The target is a PRC-barrel domain-containing protein from an archaeon, and the binder is a 65-residue minibinder.

Target sequence: MSGKEAIPRSKLIGMQVYNPDGTYVGKIEDLAFIPGEKEILVKVRDRYGRSTDVEWDNLGGVGDIVILKEKVEVKPPPEKEKVICPTCGKPATYIQQYKRWYCYNCKKYL

Starting binder sequence, the first baseline: QQQSQSPLESLQQVKQIHQKLVDMYERGADPEEIMRVIEEAMKEGWMAEWAQDFYNYFKELFKNQ

Modelled complex:
């Protein structure tokens, strides 16, 4: 993509977004033209599957990727309740598919 | 000047057109006047892709009036 080409909507959707310091924010999944509002929001889906709104005016560099003018923090989800394996005392891992906690140290579901 | 337009400047133009349309709406422009501006913007191929967002925005506004 040369820096002298206009960006159609289809090109912007799916672009990767980075902060000025090079940290990854996510991919543009949609735009919000909210009735009654002058602001246009860019909906960016992060690696955790959450959508973060980025202001249109925060788009700083646009080419193969988008670089923001101001950093947007992408924090990991808060840790849900920590579940401890009663056998070994180490943290268990939640298995979403089965909605159960698994202890990889003991190789068993709790 | 069109040939010097960067990708970022093209996105700035999208916002400028949107803001112009919102300003027209707030000043009481008829729906036909607003739609004419949108239709004029559609004459450029890349801008035409944005036109659906403009139509959807004002379609919702006019439904609620």
């Amino acid at each position: 993509m040369s820096g002298k080409e206009a960006i159609p909507r289809s090109k912007l959707i799916g672009m990767q977004v980075y902060n000025p310091d090079g940290t990854y924010v996510g991919k543009i999944e949609d735009l919000a033209f909210i009735p009654g509002e002058k602001e246009i929001l860019v909906k960016v889906r992060d690696r955790y599957g959450r959508s973060t709104d980025v202001e249109w005016d925060n788009l700083g560099g646009v080419g193969d990727i988008v670089i923001l003018k101001e950093k947007v923090e992408v924090k990991p989800p808060p840790e849900k309740e920590k579940v401890i394996c009663p056998t070994c005392g180490k943290p268990a891992t939640y298995i979403q598919q089965y909605k159960r906690w698994y202890c990889y140290n003991c190789k068993k579901y709790l | 000047q069109q040939q010097s337009q960067s990708p970022l400047e093209s996105l700035q133009q999208v916002k400028q057109i949107h803001q112009k349309l919102v300003d027209m709406y707030e000043r009481g422009a008829d729906p036909e006047e607003i739609m004419r501006v949108i239709e004029e913007a559609m004459k450029e191929g890349w801008m035409a892709e944005w036109a659906q967002d403009f139509y959807n925005y004002f379609k919702e506004l006019f439904k609620n009036q």

The structures here, and every effect on binding, come from computation and not from measurement, so whether any of these designs really binds is unknown.

Q: Mutations P7G and L11E both fall on the binder's first helix. In the baseline, Pro7 touches the target's Gly3, Ile7 and Val62. Leu11 sits against the target's Ile7, Leu12, Trp56 and Val62, and its backbone hydrogen-bonds to Trp56. True or false: P7G plus L11E makes the binder a weaker predicted binder of the target?

A: True, and by a large margin; the baseline stays. The model no longer places either residue reliably, so there are no new contacts to read. A likely contributor is the negative charge that Glu11 brings to a largely greasy patch, though the pair was not separated.

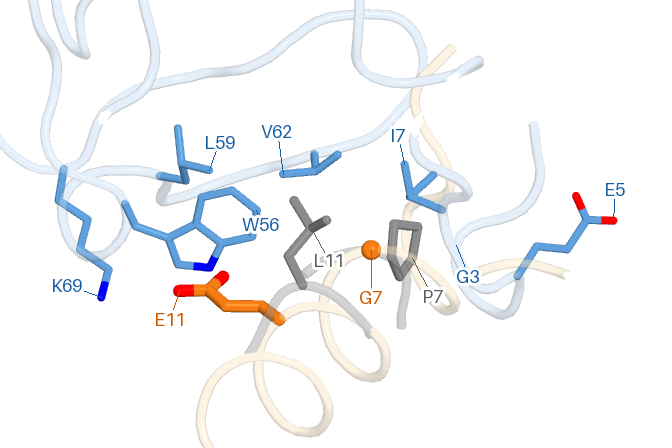
P7G and L11E laid onto the earlier design's pose, with the old side chains in gray, the new ones in orange and the target's Gly3, Glu5, Ile7, Trp56, Leu59, Val62 and Lys69 in blue. The close-ups each come from a single predicted structure, whose polar contacts are dashed; only those that persist from model to model count as bonds in the text.

Q: Next come S10R on helix 1 with E49R and Y57H on helix 3. Baseline Ser10 touches the target's Ala6 and hydrogen-bonds to the backbone of Ile7. Glu49 contacts Pro8 and Arg9, and hydrogen-bonds to Ser10 and to the backbone of Arg9 and Ser10. Tyr57 covers Phe33, Ile34 and Pro35, and hydrogen-bonds to the backbone of Gly36 and Glu37. Tell me if this trio compromises predicted binding.

A: Yes, predicted binding is badly compromised, and the baseline is kept. None of the three new side chains settles into a dependable position. Size may play a part, since Arg is far larger than the Ser it replaces at position 10, but no single mutation can be blamed.

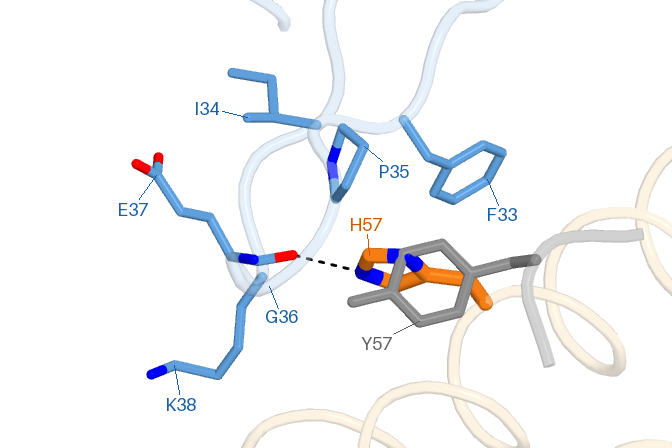
Y57H beside the target's Phe33, Ile34, Pro35, Gly36, Glu37 and Lys38.

Q: Q3W changes a loop residue with no steady target contact. L11Y changes the helix 1 leucine that rests on the target's Ile7, Leu12, Trp56 and Val62. If Q3W and L11Y were the only differences from the baseline, would predicted binding remain the same?

A: No, it would decrease, and by a lot. The baseline is unchanged. The predicted placement of both new aromatics is too uncertain to interpret. Tyr is larger than Leu and adds a polar hydroxyl, which may suit this greasy patch poorly, but Trp3 arrived at the same time.

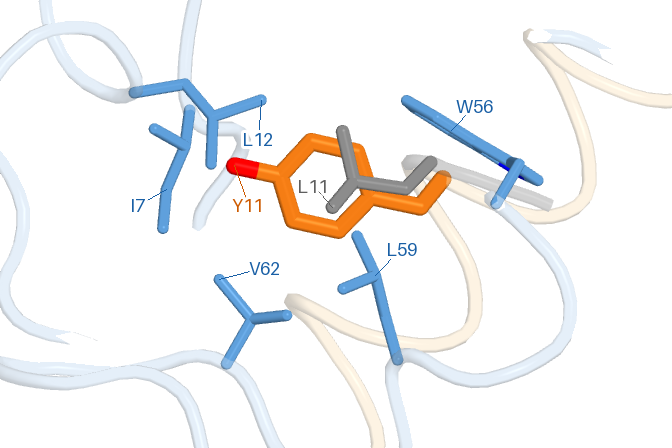
L11Y beside the target's Ile7, Leu12, Trp56, Leu59 and Val62.

Q: L11I is a gentler change at the same helix 1 position, one greasy side chain for another of equal size. Baseline Leu11 touches the target's Ile7, Leu12, Trp56 and Val62. We would like to know, if possible, whether the L11I variant should be considered a predicted downgrade from the baseline.

A: Yes, a downgrade, though not a collapse; Leu11 stays. Ile11 keeps Ile7, Trp56, Val62 and the backbone hydrogen bond to Trp56, but loses Leu12. Elsewhere the binder even gains: His18 hydrogen-bonds to the backbone of the target's Glu37, Gln19 reaches Lys38 and Val22 reaches Glu37. Since size and greasiness are matched, side-chain shape probably matters here.

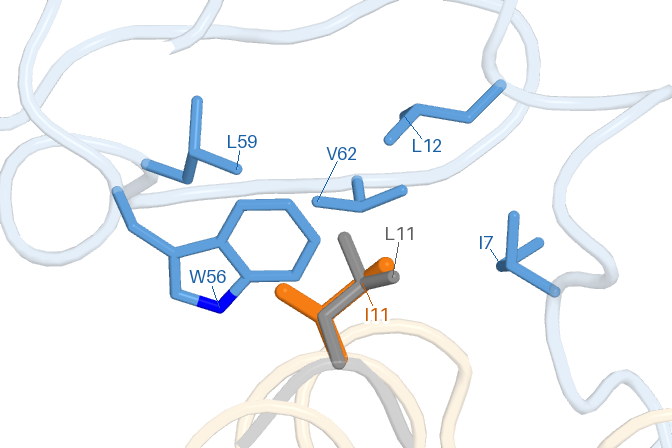
L11I beside the target's Ile7, Leu12, Trp56, Leu59 and Val62.

Q: Three mutations arrive together: L11S and D23E on helix 1, and L61I on helix 3. Baseline Leu11 fills the patch around the target's Trp56, Asp23 forms a salt bridge with Lys38, and Leu61 touches Pro35. Is the L11S, D23E, L61I variant predicted to strengthen or weaken binding to the target?

A: Predicted to weaken it, severely, so the baseline holds. The interface is no longer modelled with confidence at any of the three sites. D23E keeps its charge and L61I stays greasy, whereas Ser11 is small and polar where Leu was greasy. That makes L11S a plausible main cause, but not a proven one.

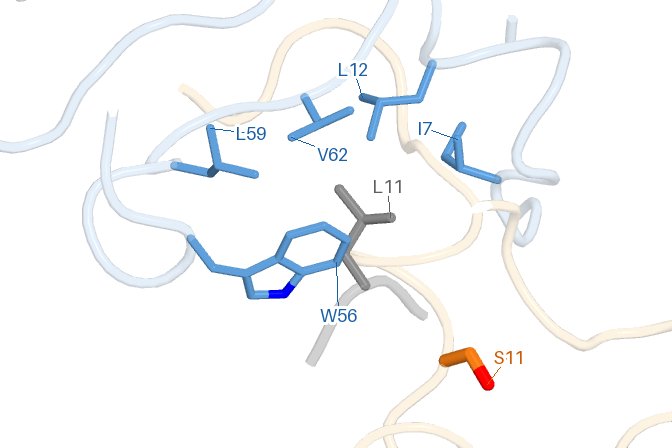
L11S laid onto the earlier design's pose, beside the target's Ile7, Leu12, Trp56, Leu59 and Val62.

Q: Here L11Y stands alone. As before, baseline Leu11 touches the target's Ile7, Leu12, Trp56 and Val62 from helix 1, and its backbone hydrogen-bonds to Trp56. True or false: L11Y makes the binder a weaker predicted binder of the target?

A: True, and again the predicted loss is large. The baseline does not move. With no partner mutation, the drop belongs to Tyr11 itself, which the model cannot place reliably. Its extra bulk and polar hydroxyl are the likely problem.

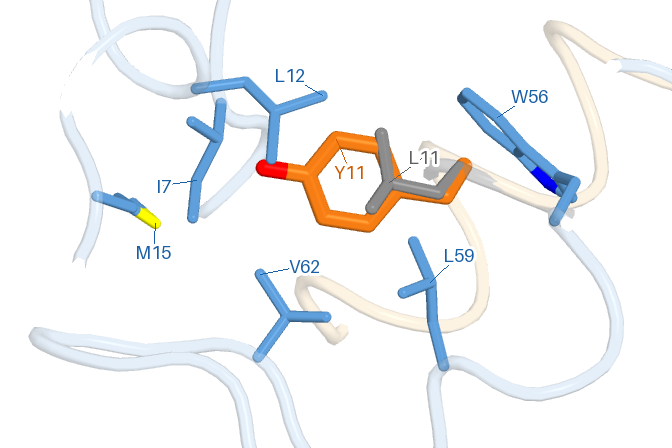
L11Y beside the target's Ile7, Leu12, Met15, Trp56, Leu59 and Val62.

Q: H18Y lies further along helix 1. Baseline His18 touches the target's Phe33, Lys38 and Ile40, and hydrogen-bonds to the backbone of Lys38. Tell me if H18Y compromises predicted binding.

A: It doesn't; it strengthens it, and H18Y joins the baseline. Tyr18 touches the same three target residues and now hydrogen-bonds to the backbone of Glu37 instead. Two contacts fade elsewhere, Glu49 with Pro8 and Tyr57 with Pro35. The larger aromatic ring probably suits the greasy surfaces of Phe33 and Ile40 better.

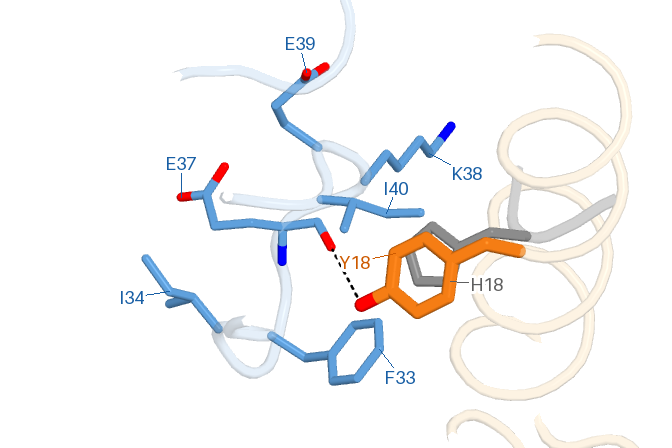
H18Y beside the target's Phe33, Ile34, Glu37, Lys38, Glu39 and Ile40.

Q: F54Y adds one hydroxyl to a helix 3 residue whose baseline contact is the target's Phe33. If F54Y were the only difference from the baseline, would predicted binding remain the same?

A: No, it would decrease, and Phe54 is retained. Tyr54 still touches Phe33, while the binder's Pro7 loses its contact with the target's Glu5. A polar hydroxyl may be unwelcome beside Phe33, but the contacts alone do not settle it.

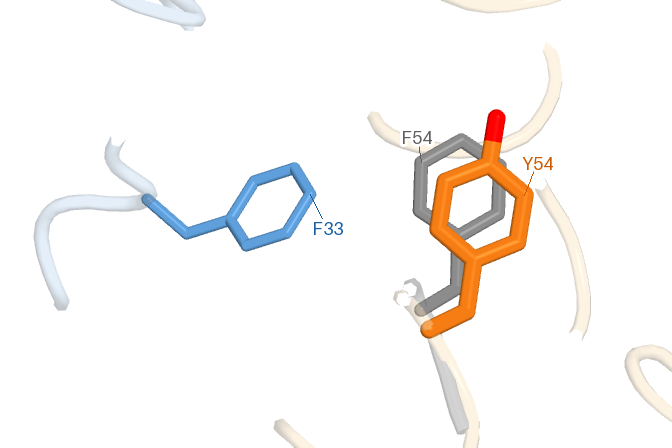
F54Y beside the target's Phe33.

Q: E49D shortens an acidic side chain on helix 3. Baseline Glu49 touches the target's Arg9, and hydrogen-bonds to Ser10 and to the backbone of Arg9 and Ser10. We would like to know, if possible, whether the E49D variant should be considered a predicted downgrade from the baseline.

A: Yes, a downgrade, so Glu49 remains. Asp49 still touches Arg9, but all those hydrogen bonds are gone, and the binder's Trp46 loses Pro8. The charge is the same, so the shorter reach of Asp is the likely reason.

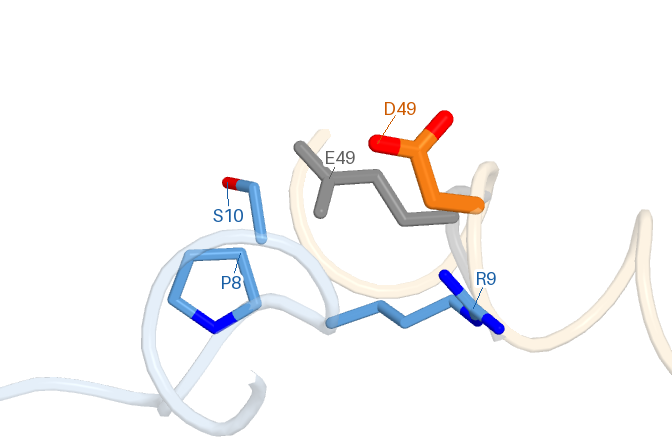
E49D beside the target's Pro8, Arg9 and Ser10.

Q: E49D returns, now with E26W on helix 1 and F54K on helix 3. Baseline Glu26 only grazes the target's Gly36 and Lys38, Glu49 hydrogen-bonds around Arg9 and Ser10, and Phe54 rests on Phe33. Is the E26W, E49D, F54K variant predicted to strengthen or weaken binding to the target?

A: Predicted to weaken it, by a wide margin; nothing is carried forward. No trustworthy placement emerges for the new side chains. E49D alone costs less than this, so the other two probably add to the damage. Lys54 would put a charge where a greasy ring met Phe33, but its share is not isolated.

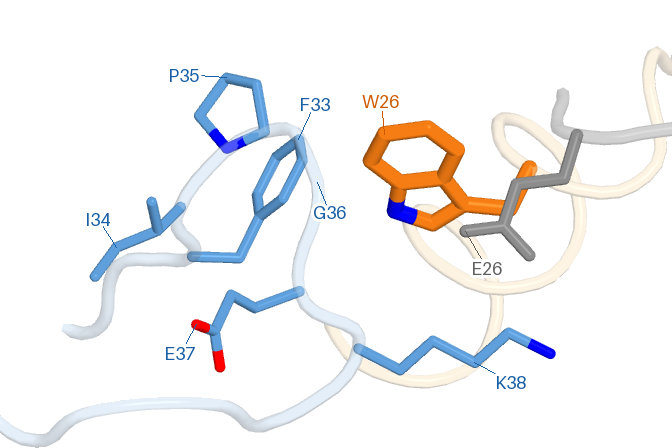
E26W beside the target's Phe33, Ile34, Pro35, Gly36, Glu37 and Lys38.

Q: L8M on helix 1 is paired with W50Y on helix 3. Baseline Leu8 touches the target's Gly60. Trp50 contacts Pro8, Arg9, Leu12, Leu31 and Trp56, and hydrogen-bonds to the backbone of Ile7. True or false: L8M plus W50Y makes the binder a weaker predicted binder of the target?

A: False, it becomes a stronger one, and both mutations enter the baseline. Met8 now reaches Gly60, Gly61 and Val62. Tyr50 gives up Leu12 but gains Ile7, and hydrogen-bonds to the backbone of both Ile7 and Arg9. Around them, Leu11 trades Ile7 for Leu59, Phe54 gains Ile40, and Lys15 loses its salt bridge with Glu39. Tyr's mix of aromatic ring and hydroxyl may fit this site well, though the gain belongs to the pair.

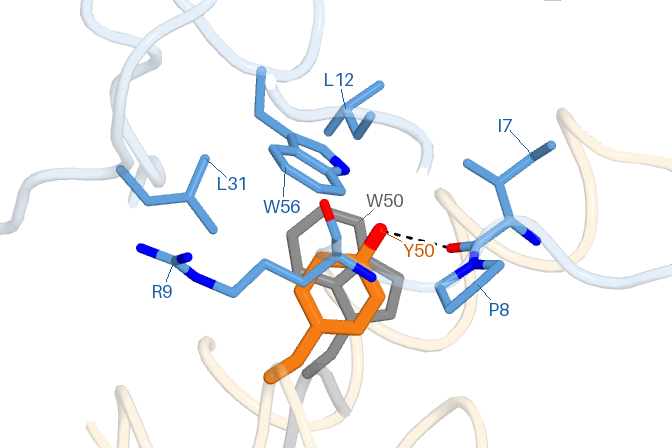
W50Y beside the target's Ile7, Pro8, Arg9, Leu12, Leu31 and Trp56.

Q: S4A alters a loop residue with no steady target contact, and F54I alters the helix 3 phenylalanine that now touches both Phe33 and Ile40 of the target. Tell me if S4A plus F54I compromises predicted binding.

A: Yes, predicted binding is compromised, and the baseline stands. Ile54 keeps Phe33 but loses Ile40, Ala4 still touches nothing steadily, and the binder's Asp53 now lies close to the target's Asp30, a like charge. Losing the broad aromatic ring at position 54 is the likelier cause, although the two were not tested apart.

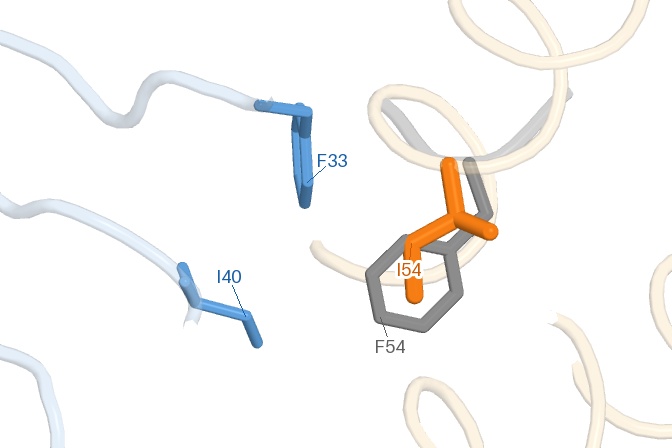
F54I beside the target's Phe33 and Ile40.

Q: E26S is a single change on helix 1, where baseline Glu26 makes only faint contact with the target's Gly36 and Lys38. If E26S were the only difference from the baseline, would predicted binding remain the same?

A: Yes, it would remain about the same, and the baseline keeps Glu26. Ser26 has no steady target contact. Glu26 had little to lose, which probably explains the flat result.

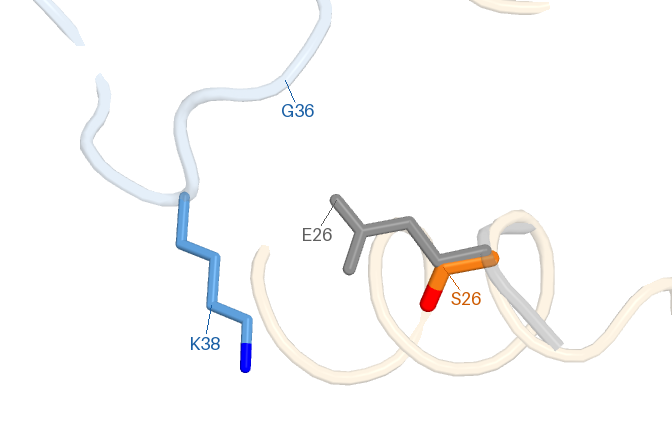
E26S beside the target's Gly36 and Lys38.

Q: Y18F removes the hydroxyl from the helix 1 tyrosine. In the current baseline Tyr18 touches the target's Phe33, Lys38 and Ile40, with no hydrogen bond predicted. We would like to know, if possible, whether the Y18F variant should be considered a predicted downgrade from the baseline.

A: No, essentially a lateral move, so Tyr18 is kept. Phe18 touches the same three residues, and the binder's Tyr57 gains a hydrogen bond to the backbone of Ile34. The aromatic ring probably does most of the work at position 18.

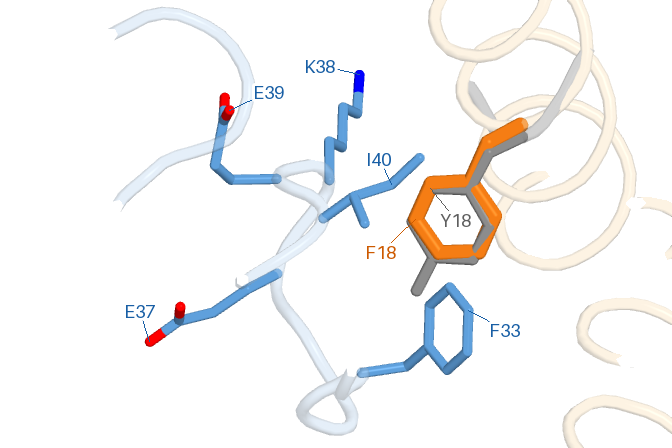
Y18F beside the target's Phe33, Glu37, Lys38, Glu39 and Ile40.

Q: Q5P in the N-terminal loop, Q19V on helix 1 and A48R on helix 3 come together. Baseline Gln5 lightly brushes the target's Gly3, Lys4, Glu5 and Ala6, Gln19 does the same to Lys38 and Glu39, and Ala48 has no steady contact. Is the Q5P, Q19V, A48R variant predicted to strengthen or weaken binding to the target?

A: Predicted to strengthen it, and all three join the baseline. Pro5 sits against Ala6, with a backbone-to-backbone hydrogen bond, and Val19 settles on Lys38. Arg48 still touches nothing steadily. Lys15 regains its salt bridge with Glu39 and Tyr18 its hydrogen bond to the backbone of Glu37. Against that, Lys15 loses its packing contact with Asp57, Trp46 loses Pro8, and Glu49 loses its hydrogen bond to the backbone of Arg9. Firmer contacts at positions 5 and 19 may explain the gain, but credit cannot be divided.

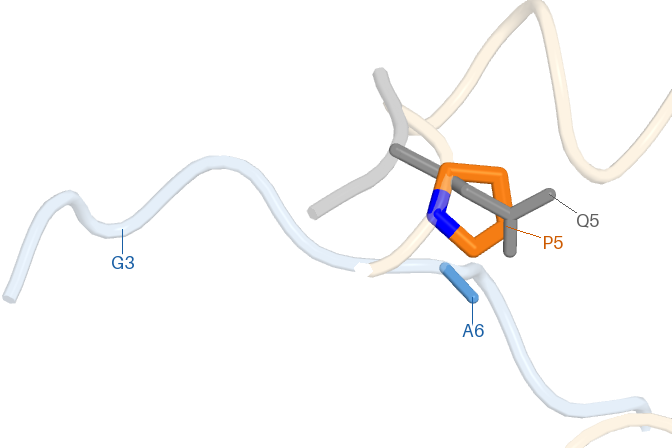
Q5P beside the target's Gly3 and Ala6.

Q: S10E on helix 1 joins F54W on helix 3. Baseline Ser10 touches the target's Ala6 and hydrogen-bonds to the backbone of Ile7, while Phe54 touches Phe33. True or false: S10E plus F54W makes the binder a weaker predicted binder of the target?

A: True, and much weaker; the baseline is untouched. Yet both new residues keep the old contacts. Glu49 gains hydrogen bonds to Ser10 and to the backbone of Arg9, and Tyr57 gains Pro35. The losses are Pro5's hydrogen bond with Ala6, Pro7's contact with Glu5 and Tyr50's hydrogen bond to the backbone of Arg9. These changes do not clearly explain so large a drop.

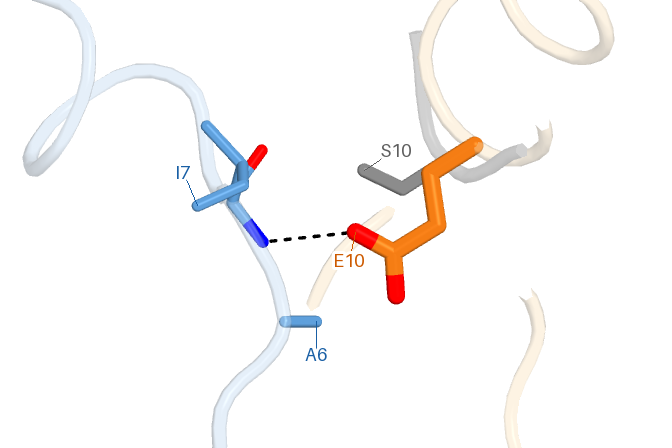
S10E beside the target's Ala6 and Ile7.

Q: S6V in the loop comes with V14F on helix 1. Baseline Ser6 has slight contact with the target's Glu5 and Ala6, and Val14 rests on Trp56. Tell me if S6V plus V14F compromises predicted binding.

A: Yes, predicted binding is heavily compromised, and neither mutation is adopted. Phe14 touches more of the target, adding Leu31, Phe33 and Ile40 to Trp56, while Val6 only skims Glu5. Glu49 and Trp46 gain Pro8, and Glu49 hydrogen-bonds to the backbone of Arg9, but Tyr50 loses Trp56. Phe may be too bulky for position 14, so extra contacts need not mean a better fit. The pair leaves that unproven.

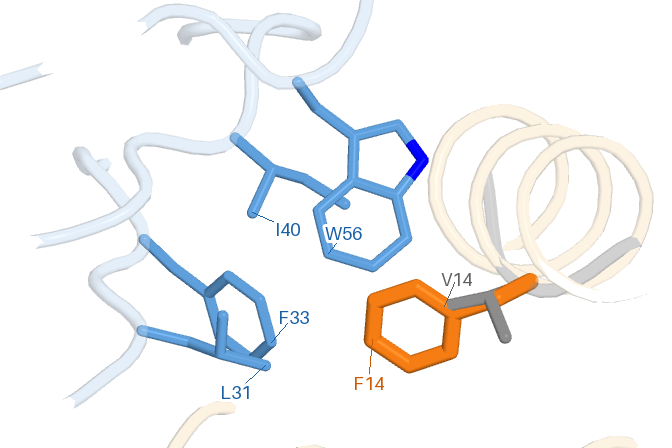
V14F beside the target's Leu31, Phe33, Ile40 and Trp56.

Q: M8F on helix 1 is combined with E49R on helix 3. Baseline Met8 touches the target's Gly60, Gly61 and Val62. Glu49 touches Arg9 and hydrogen-bonds to the backbone of Ser10. If M8F and E49R were the only differences from the baseline, would predicted binding remain the same?

A: Yes, about the same, so the baseline stays as it is. Phe8 keeps Gly60 and picks up Lys69, but drops Gly61 and Val62. Arg49 still touches Arg9 without the hydrogen bond, and Tyr18 loses its own to the backbone of Glu37. The contacts lean towards loss, so they do not explain the flat result, and one mutation could be masking the other.

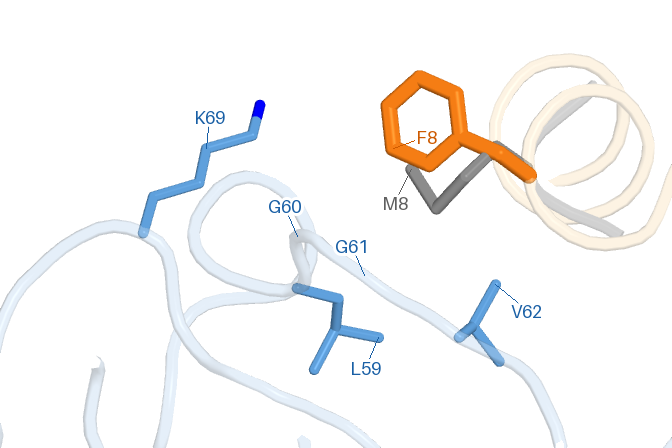
M8F beside the target's Leu59, Gly60, Gly61, Val62 and Lys69.

That was the last trial. The best design is the baseline set by Q5P, Q19V and A48R, which also carries H18Y, L8M and W50Y. It is predicted to bind far better than the starting design.

Final binder sequence: QQQSPSPMESLQQVKQIYVKLVDMYERGADPEEIMRVIEEAMKEGWMREYAQDFYNYFKELFKNQ

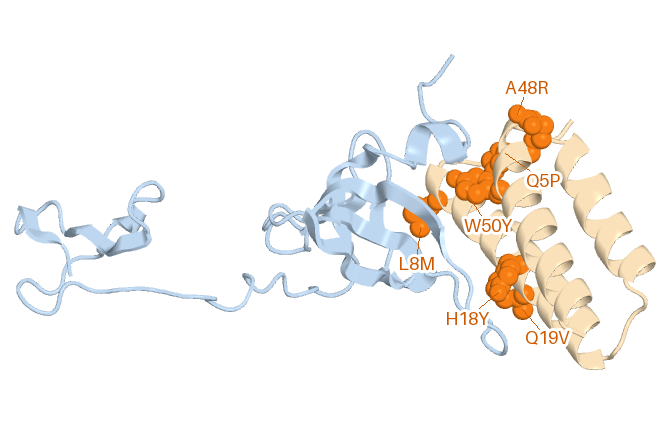
The whole final complex, with the target in pale blue, the binder in pale orange and the side chains that differ from the start shown as orange spheres.

What does this target want from a binder? Above all, the predictions favor a leucine at binder position 11, against the target's Trp56, Leu59 and Val62. Ile there costs something and Tyr costs a great deal, each on its own; Glu and Ser appear only in combinations that fail badly. Next to it, Val14 looks best left small, though Phe was tried only alongside another change.

Around the target's Phe33, the predictions favor aromatic rings. At position 18, Tyr beats His and Phe does about as well as Tyr. At position 54, Phe is preferred: Tyr alone is worse, and Ile, Lys and Trp all sit in weaker combinations. Tyr50 offers both a ring and hydrogen bonds to the backbone of Ile7 and Arg9, but its benefit was seen only together with Met8.

Near the target's Arg9 and Ser10, Glu49 is favored over the shorter Asp. Arg49 came out level when paired with Phe8, so a negative charge there may not be essential. Ser10 is best kept small on present evidence, as both larger, charged replacements came in poor combinations. Charge pairing also features in the final interface: Asp53 with the target's Arg9, Lys15 with Glu39 and Asp57, and Asp23 with Lys38. Lys15 and Asp53 were never varied, so their importance is presumed.

At the edges, Pro5 and Val19 belong to a favorable trio, and position 26 tolerates Ser. What the predictions advise against is polar or bulky side chains at position 11, loss of the aromatic ring at position 54, and counting contacts as if more were always better.